Interviewer: An arginine stands out at this site, next to a tyrosine on a helix. It belongs to the target, a YkgJ family cysteine cluster protein from Calditrichota, possibly just one domain of it.

Target sequence: MGEWKSDHSGVPIQENHGICLNFMKEKFYQHGLQFECTGCGNCCSNNEGYVEISEEEAVAIANFLKISEAEFLKEYVTGSKDHRWELSSQPNGDCIFLQDNRCQVYPVRPLQCRTFPFWKENLKSAYRWKLLAGECPGINQGKWHSREEIEAMLKLSD

Starting minibinder, 65 residues: VMSLREIMRSGLRELRRRNLSPSEARHMAREITRRLLREADRRGVSEEEQQRVHEEFERELRRIL

Folding the sequences together gives this model.
């Protein structure tokens, strides 16, 4: 339980008093959301969003591919900014690792990809989540994710 | 600098002009939606206003498709 923290500076933690004061607006996902990857490849395909990776992630991917870090940077990275590297895209806009609707580095996929769909922009409103369901068939089905799991993913992806 | 509505209208003009297949048109419409959402986030536009603009986009899109 060393990871329990107040989630808001004005919100009382559990067991502070006989009345729980709710200082935060209720999140649309307070009771959790369903998501399970169906392997459709849509999040990797024709996406104007780019994938940024850390140096540690680049090393992990290079090791998985059995190539040097120098070769990885030459073949798979388009640019860098502030210690972050941008993965290359295919000419059609697909992620460089998308082949046959599958991520070729799935076991070592970047944190950005591991935390999808639980990103700040997708969780801003129920409307944003609804729009995402039109792009990803895994939204609103399969595995249940608690509010706590969702907020942990948000923290990691931020 | 284009407003969210100008981005939407530019996207609708392009959809009307291209004679796209239904699947191509849906793909382009998703691309336009992503651009609108990114711009709304960059400018700090309220979720309510972003939703209103995008709902107008969807209404016009149904008239095209």
């Amino acid at each position: 339980m060393g990871e329990w923290k107040s989630d808001h500076s004005g919100v009382p933690i559990q067991e502070n008093h006989g009345i729980c004061l709710n200082f935060m607006k209720e999140k649309f996902y307070q009771h959790g959301l369903q998501f399970e990857c169906t392997g459709c490849g849509n999040c990797c395909s024709n996406n104007e969003g780019y994938v940024e990776i850390s140096e540690e992630e680049a090393v992990a991917i290079a090791n998985f591919l059995k190539i040097s870090e120098a070769e990885f940077l030459k073949e798979y990275v388009t640019g860098s900014k502030d210690h972050r590297w941008e993965l290359s895209s295919q000419p059609n806009g697909d992620c460089i690792f998308l082949q046959d609707n599958r991520c070729q580095v799935y076991p070592v996929r970047p944190l950005q990809c591991r935390t999808f769909p639980f990103w700040k922009e997708n969780l801003k409103s129920a409307y944003r989540w609804k729009l995402l369901a039109g792009e990803c068939p895994g939204i609103n089905q399969g595995k249940w994710h608690s509010r706590e799991e969702i907020e942990a993913m948000l923290k990691l992806s931020d | 600098v284009m407003s969210l509505r100008e981005i939407m209208r530019s996207g609708l003009r392009e959809l009307r002009r291209r004679n796209l297949s239904p699947s191509e048109a849906r793909h382009m419409a998703r691309e336009i939606t992503r651009r609108l959402l990114r711009e709304a986030d960059r400018r700090g536009v309220s979720e309510e206003e972003q939703q209103r603009v995008h709902e107008e986009f969807e209404r016009e899109l149904r008239r095209i498709l």

How does the binder meet it?

Designer: Its second and third helices face target Arg128, Tyr127 and their neighbors. Every structure here, and every gain, loss or tie, is a computed estimate rather than a measurement.

Interviewer: What does p.Gln50Glu do? Binder Gln50, in helix 3, only grazes target Tyr127 and Arg128.

Designer: Computed binding goes up, and this mutant becomes the running best. Glu50 forms a salt bridge with Arg128, probably the source of the gain. Binder Leu37 adds a backbone hydrogen bond to Arg128, while binder Glu47 loses its bridge there and its hydrogen bond to target Ser125.

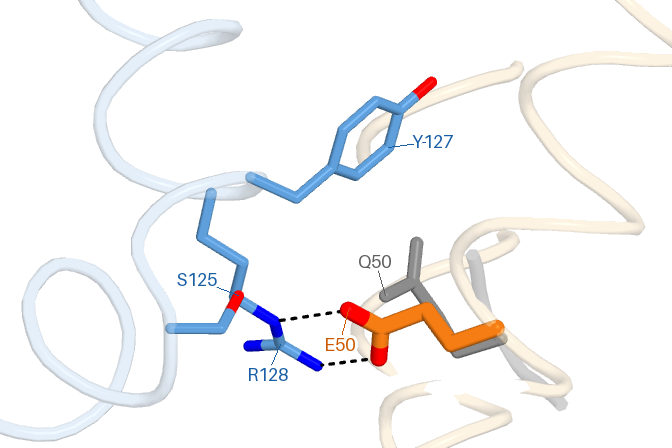
p.Gln50Glu near target Ser125, Tyr127 and Arg128, with the old side chain gray, the new one orange and target residues blue. Dashes in these pictures mark polar contacts in a single prediction; the discussion ignores those that don't recur across predictions.

Interviewer: How about p.Arg34Tyr, p.Asp41Gly and p.Glu50Gln together? In helix 2, Arg34 bridges to target Glu135, and Asp41 to Lys124 and Arg128. Glu50 also pairs with Arg128.

Designer: The modelled interaction gets far weaker, with no reliable placement of the binder. Removing three paired charges is a plausible cause, though their shares are unknown.

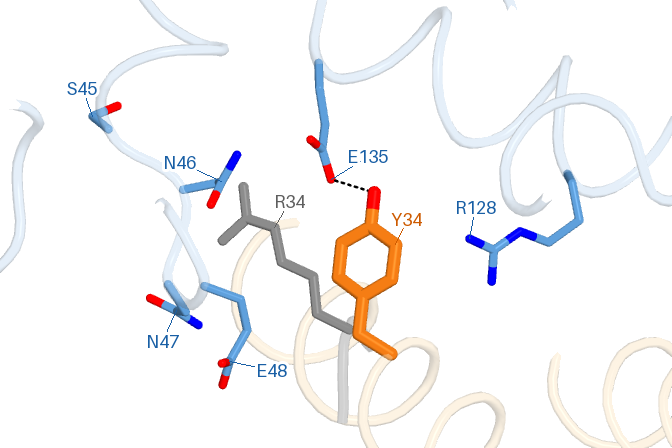
p.Arg34Tyr with target residues including Glu48, Arg128 and Glu135.

Interviewer: And p.Asp41Glu, p.Glu47Arg and p.Gln51Phe? Asp41 holds those two bridges, while in helix 3 Glu47 rests against target Ser125 and Gln51 against Tyr127.

Designer: This mutant is predicted to bind much worse, and its position is uncertain. Arg47 may be repelled by target Lys124 and Arg128, but any of the replacements could be responsible.

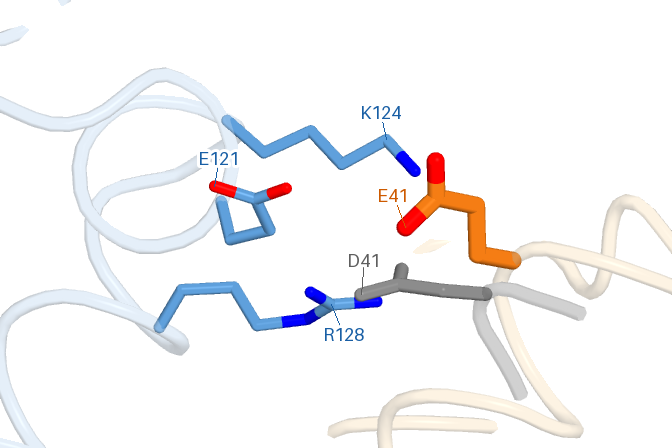
p.Asp41Glu with target Glu121, Lys124 and Arg128.

Interviewer: Take p.Arg34Lys, p.Glu50Gly and p.Gln51Phe, where the old residues contact target Glu135, Arg128 and Tyr127, respectively.

Designer: Computed binding goes down sharply. Lys34 only brushes target Glu48, Gly50 makes no lasting contact, and Phe51 stays on Tyr127. Binder Glu47 picks up bridges to Lys124 and Arg128, apparently too little to compensate. Glycine may also loosen the helix.

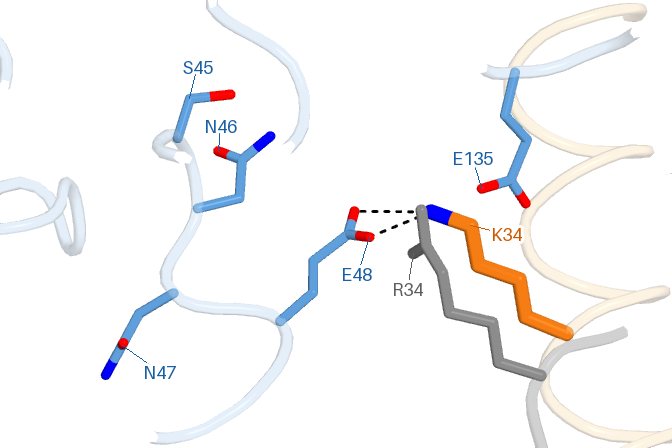
p.Arg34Lys with target residues including Glu48 and Glu135.

Interviewer: What about p.Glu31Met? Glu31, in helix 2, has no consistent partner on the target.

Designer: The modelled interaction is about unchanged, so the running best stays. Met31 just skims target Glu48, probably too lightly to matter.

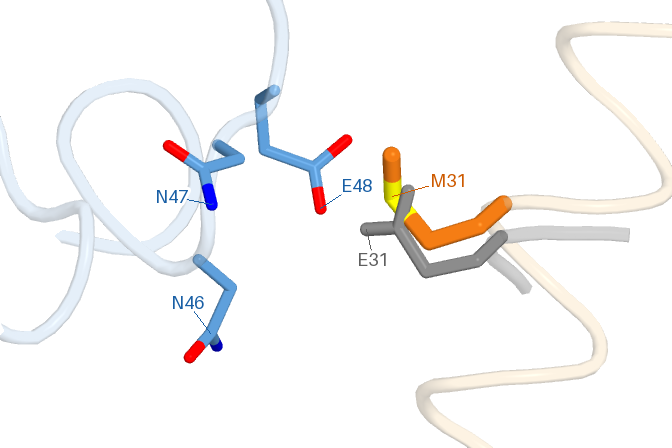
p.Glu31Met beside target Asn46, Asn47 and Glu48.

Interviewer: And p.Leu37Phe? Leu37, in helix 2, lies against target Arg128 and has that backbone hydrogen bond.

Designer: Computed binding holds roughly level, and the replacement isn't kept. Phe37 retains the bond and spreads across Tyr127, Arg128 and Leu131. Binder Arg38 loses a bridge to target Glu48, perhaps cancelling any benefit.

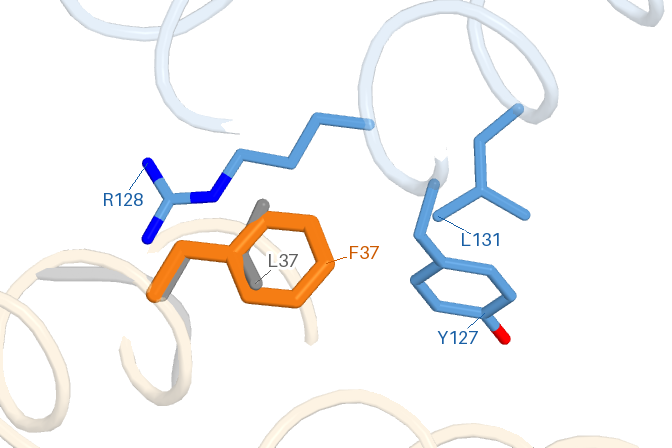
p.Leu37Phe with target Tyr127, Arg128 and Leu131, the old binder overlaid on the new pose.

Interviewer: Suppose we combine p.Leu37Gln, p.Glu47Leu and p.Gln51Ile, at residues touching target Arg128, Ser125 and Tyr127, respectively.

Designer: The modelled interaction gets much weaker. All three keep their partners, and Gln37 also reaches target Leu131, but binder His54 loses its hydrogen bond to Tyr127. Those modest shifts don't readily explain so large a drop.

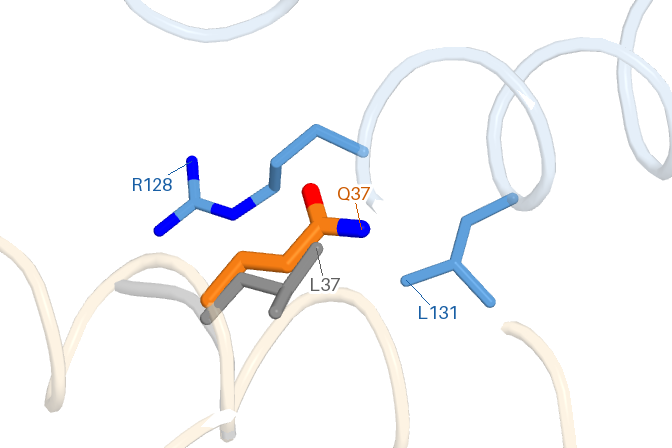
p.Leu37Gln with target Arg128 and Leu131, the old binder overlaid on the new pose.

Interviewer: What of p.Arg30Ile, p.Leu37Asn and p.Gln51Glu? Arg30, in helix 2, leans on target Glu135, Leu37 on Arg128 and Gln51 on Tyr127.

Designer: Predicted binding is far worse. Those contacts survive, and Asn37 adds a hydrogen bond to Arg128, but the His54 bond to Tyr127 and the Glu47 contact with Ser125 disappear. A small polar residue may suit position 37 poorly, though this mutant can't isolate that.

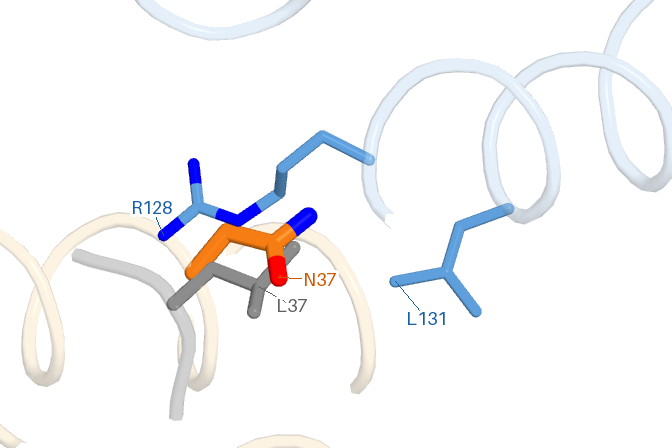
p.Leu37Asn with target Arg128 and Leu131.

Interviewer: And p.Arg30Val alone, at that contact with target Glu135?

Designer: Computed binding goes down steeply. Val30 has no stable contact with the target. It is probably too short, and it also gives up a positive charge near a glutamate.

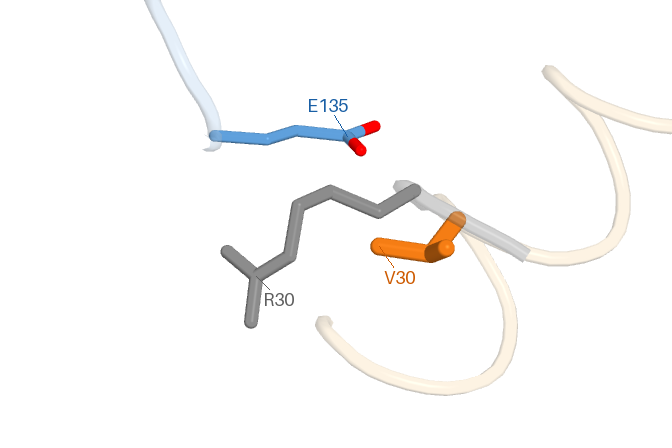
p.Arg30Val with target Glu135.

Interviewer: How does p.Gln51Phe fare alone, where glutamine sits against target Tyr127?

Designer: It is predicted to bind far worse. Phe51 still meets Tyr127, and binder Leu37 gains target Leu131, but binder Glu47, His54 and Glu55 lose contacts with Ser125, Leu131 and Tyr127, respectively. The ring may push helix 3 out of place, which could also have hurt both combinations containing it.

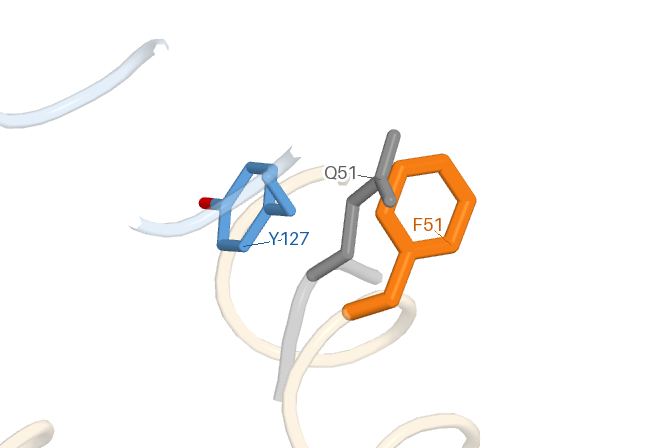
p.Gln51Phe with target Tyr127.

Interviewer: Consider p.Arg30Phe, p.Glu31Met and p.Leu37Trp. Arg30 touches target Glu135, Glu31 has no regular partner, and Leu37 touches Arg128.

Designer: The modelled interaction gets stronger, and all three are carried into the new running best. The binder shifts, with Phe30 against target Leu132 and Glu135, Met31 against Glu48, and Trp37 across Glu121, Arg128 and Leu131, keeping the backbone bond.

Binder His27 now hydrogen-bonds to Glu135, and Arg34 engages Glu121 and Asn122. Among the losses are the His54 bond to Tyr127 and the Arg38 bridge to Glu48. The rings plausibly cover the leucines and the nonpolar stems of charged side chains, but no single replacement can take the credit.

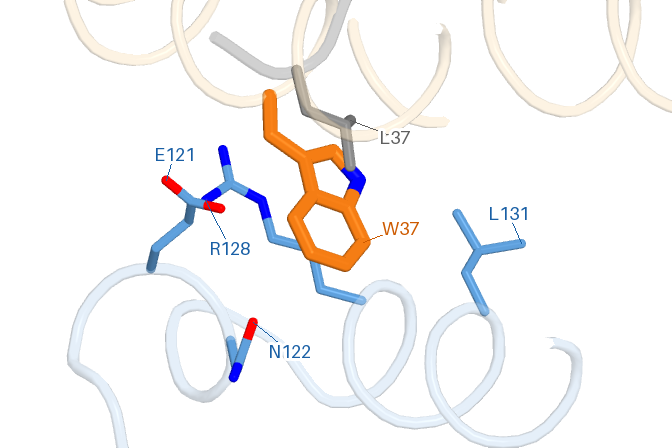
p.Leu37Trp with target Glu121, Asn122, Arg128 and Leu131.

Interviewer: What does p.Asp41Glu do by itself? Asp41 still bridges target Lys124 and Arg128.

Designer: Computed binding goes down. Glu41 keeps only Lys124, and binder Arg38 switches its bridge from target Glu121 to Glu48. The longer side chain apparently fits less well between the two positive charges.

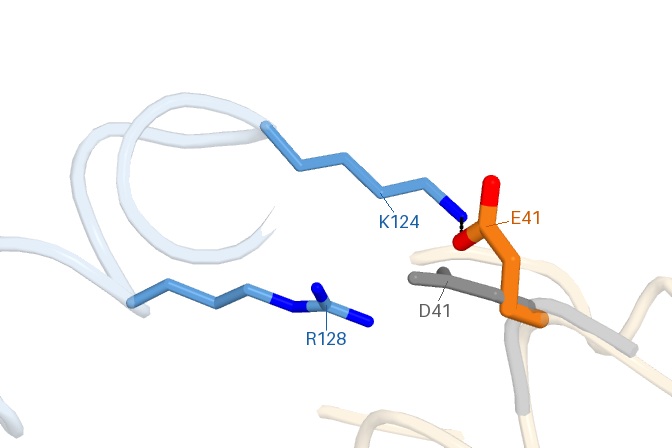
p.Asp41Glu with target Lys124 and Arg128.

Interviewer: And p.Phe30Leu, p.Trp37His and p.His54Trp? Phe30 covers target Leu132 and Glu135, Trp37 covers Glu121, Arg128 and Leu131, and His54, in helix 3, meets Tyr127 and Leu131.

Designer: The mutant is predicted to bind much worse, without a dependable pose. Shrinking two side chains may cost packing, or Trp54 may crowd the interface.

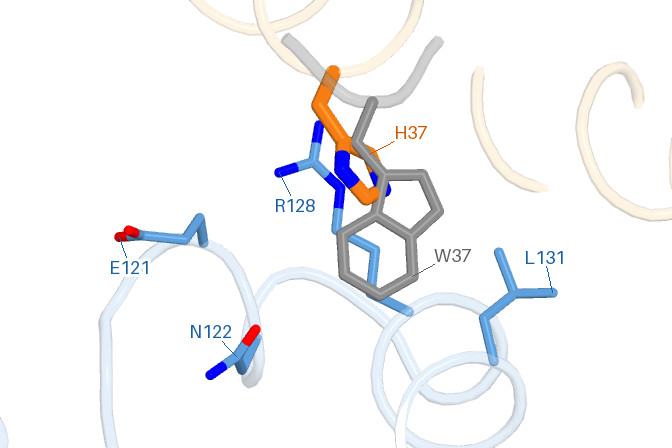
p.Trp37His with target Glu121, Asn122, Arg128 and Leu131.

Interviewer: How about p.Glu47Asn? Glu47 now only grazes target Lys124 and Ser125.

Designer: Computed binding hardly moves, so Glu47 stays. Asn47 settles against Ser125, and the charge here seems dispensable in this pose.

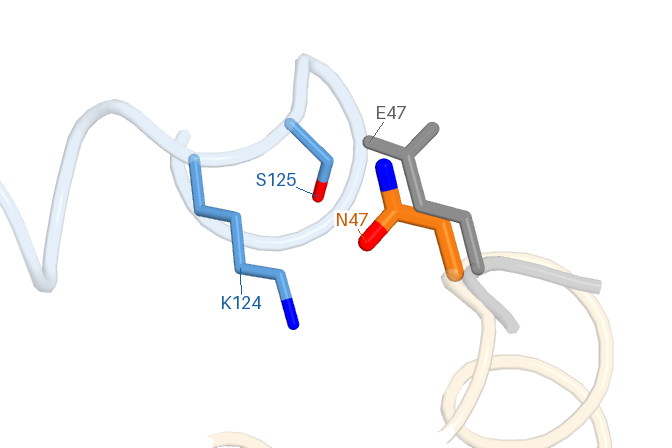
p.Glu47Asn with target Lys124 and Ser125.

Interviewer: And p.His27Phe? His27, in helix 2, rests on target Ser125's distant counterpart, loop residue Ser45, and hydrogen-bonds to both the Ser45 backbone and Glu135.

Designer: The modelled interaction gets weaker. Phe27 still lies against Ser45, but its ring can make neither hydrogen bond, which likely explains the loss.

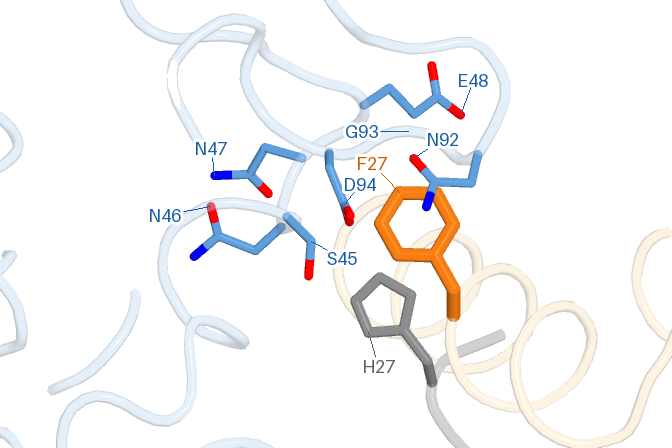
p.His27Phe with target residues including Ser45, Asn46 and Glu48.

Interviewer: What about p.His54Leu, where histidine sits against target Tyr127 and Leu131?

Designer: Predicted binding is about the same, and His54 stays. Leu54 keeps both contacts, while binder Glu55 reaches Tyr127 and Glu58 reaches Tyr127 and Leu131. Packing seems to matter more here than polarity.

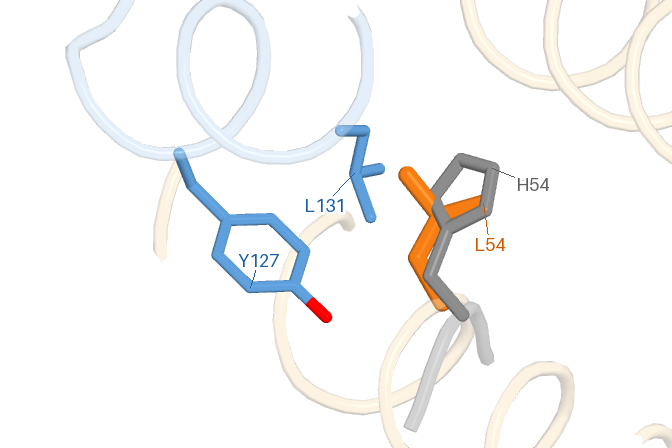
p.His54Leu with target Tyr127 and Leu131.

Interviewer: Which design comes out best overall?

Designer: The one carrying p.Arg30Phe, p.Glu31Met, p.Leu37Trp and p.Gln50Glu. It is predicted to bind far better than the start, with a confidently modelled interface.

Its sequence: VMSLREIMRSGLRELRRRNLSPSEARHMAFMITRRLWREADRRGVSEEEEQRVHEEFERELRRIL

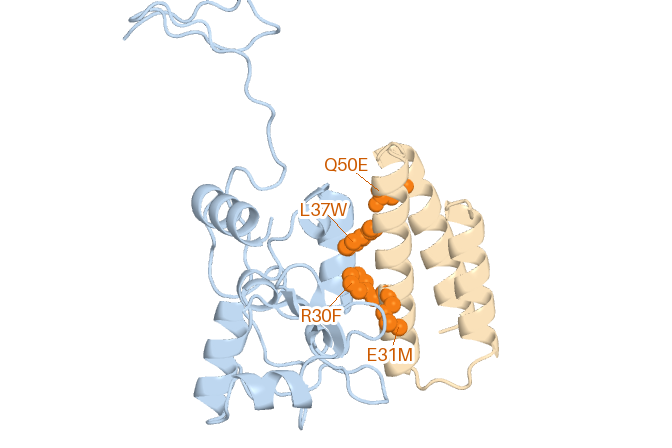
The final complex, with the target pale blue, the binder pale orange and side chains that differ from the start as orange spheres.

Interviewer: So what does this target want from a binder?

Designer: The predictions favor acids facing target Lys124 and Arg128, namely a short aspartate at binder position 41 and glutamate at 50. They favor Phe30 and Trp37, as a set with Met31, over the patch around target Leu131 and Leu132. Binder His27 supplies hydrogen bonds, Arg34 and Arg38 pair with target Glu121, and Gln51 rests on Tyr127. Position 47 tolerates asparagine, and 54 leucine.

They disfavor valine at 30, phenylalanine at 27 or 51, a longer acid at 41, and stripping several salt bridges at once.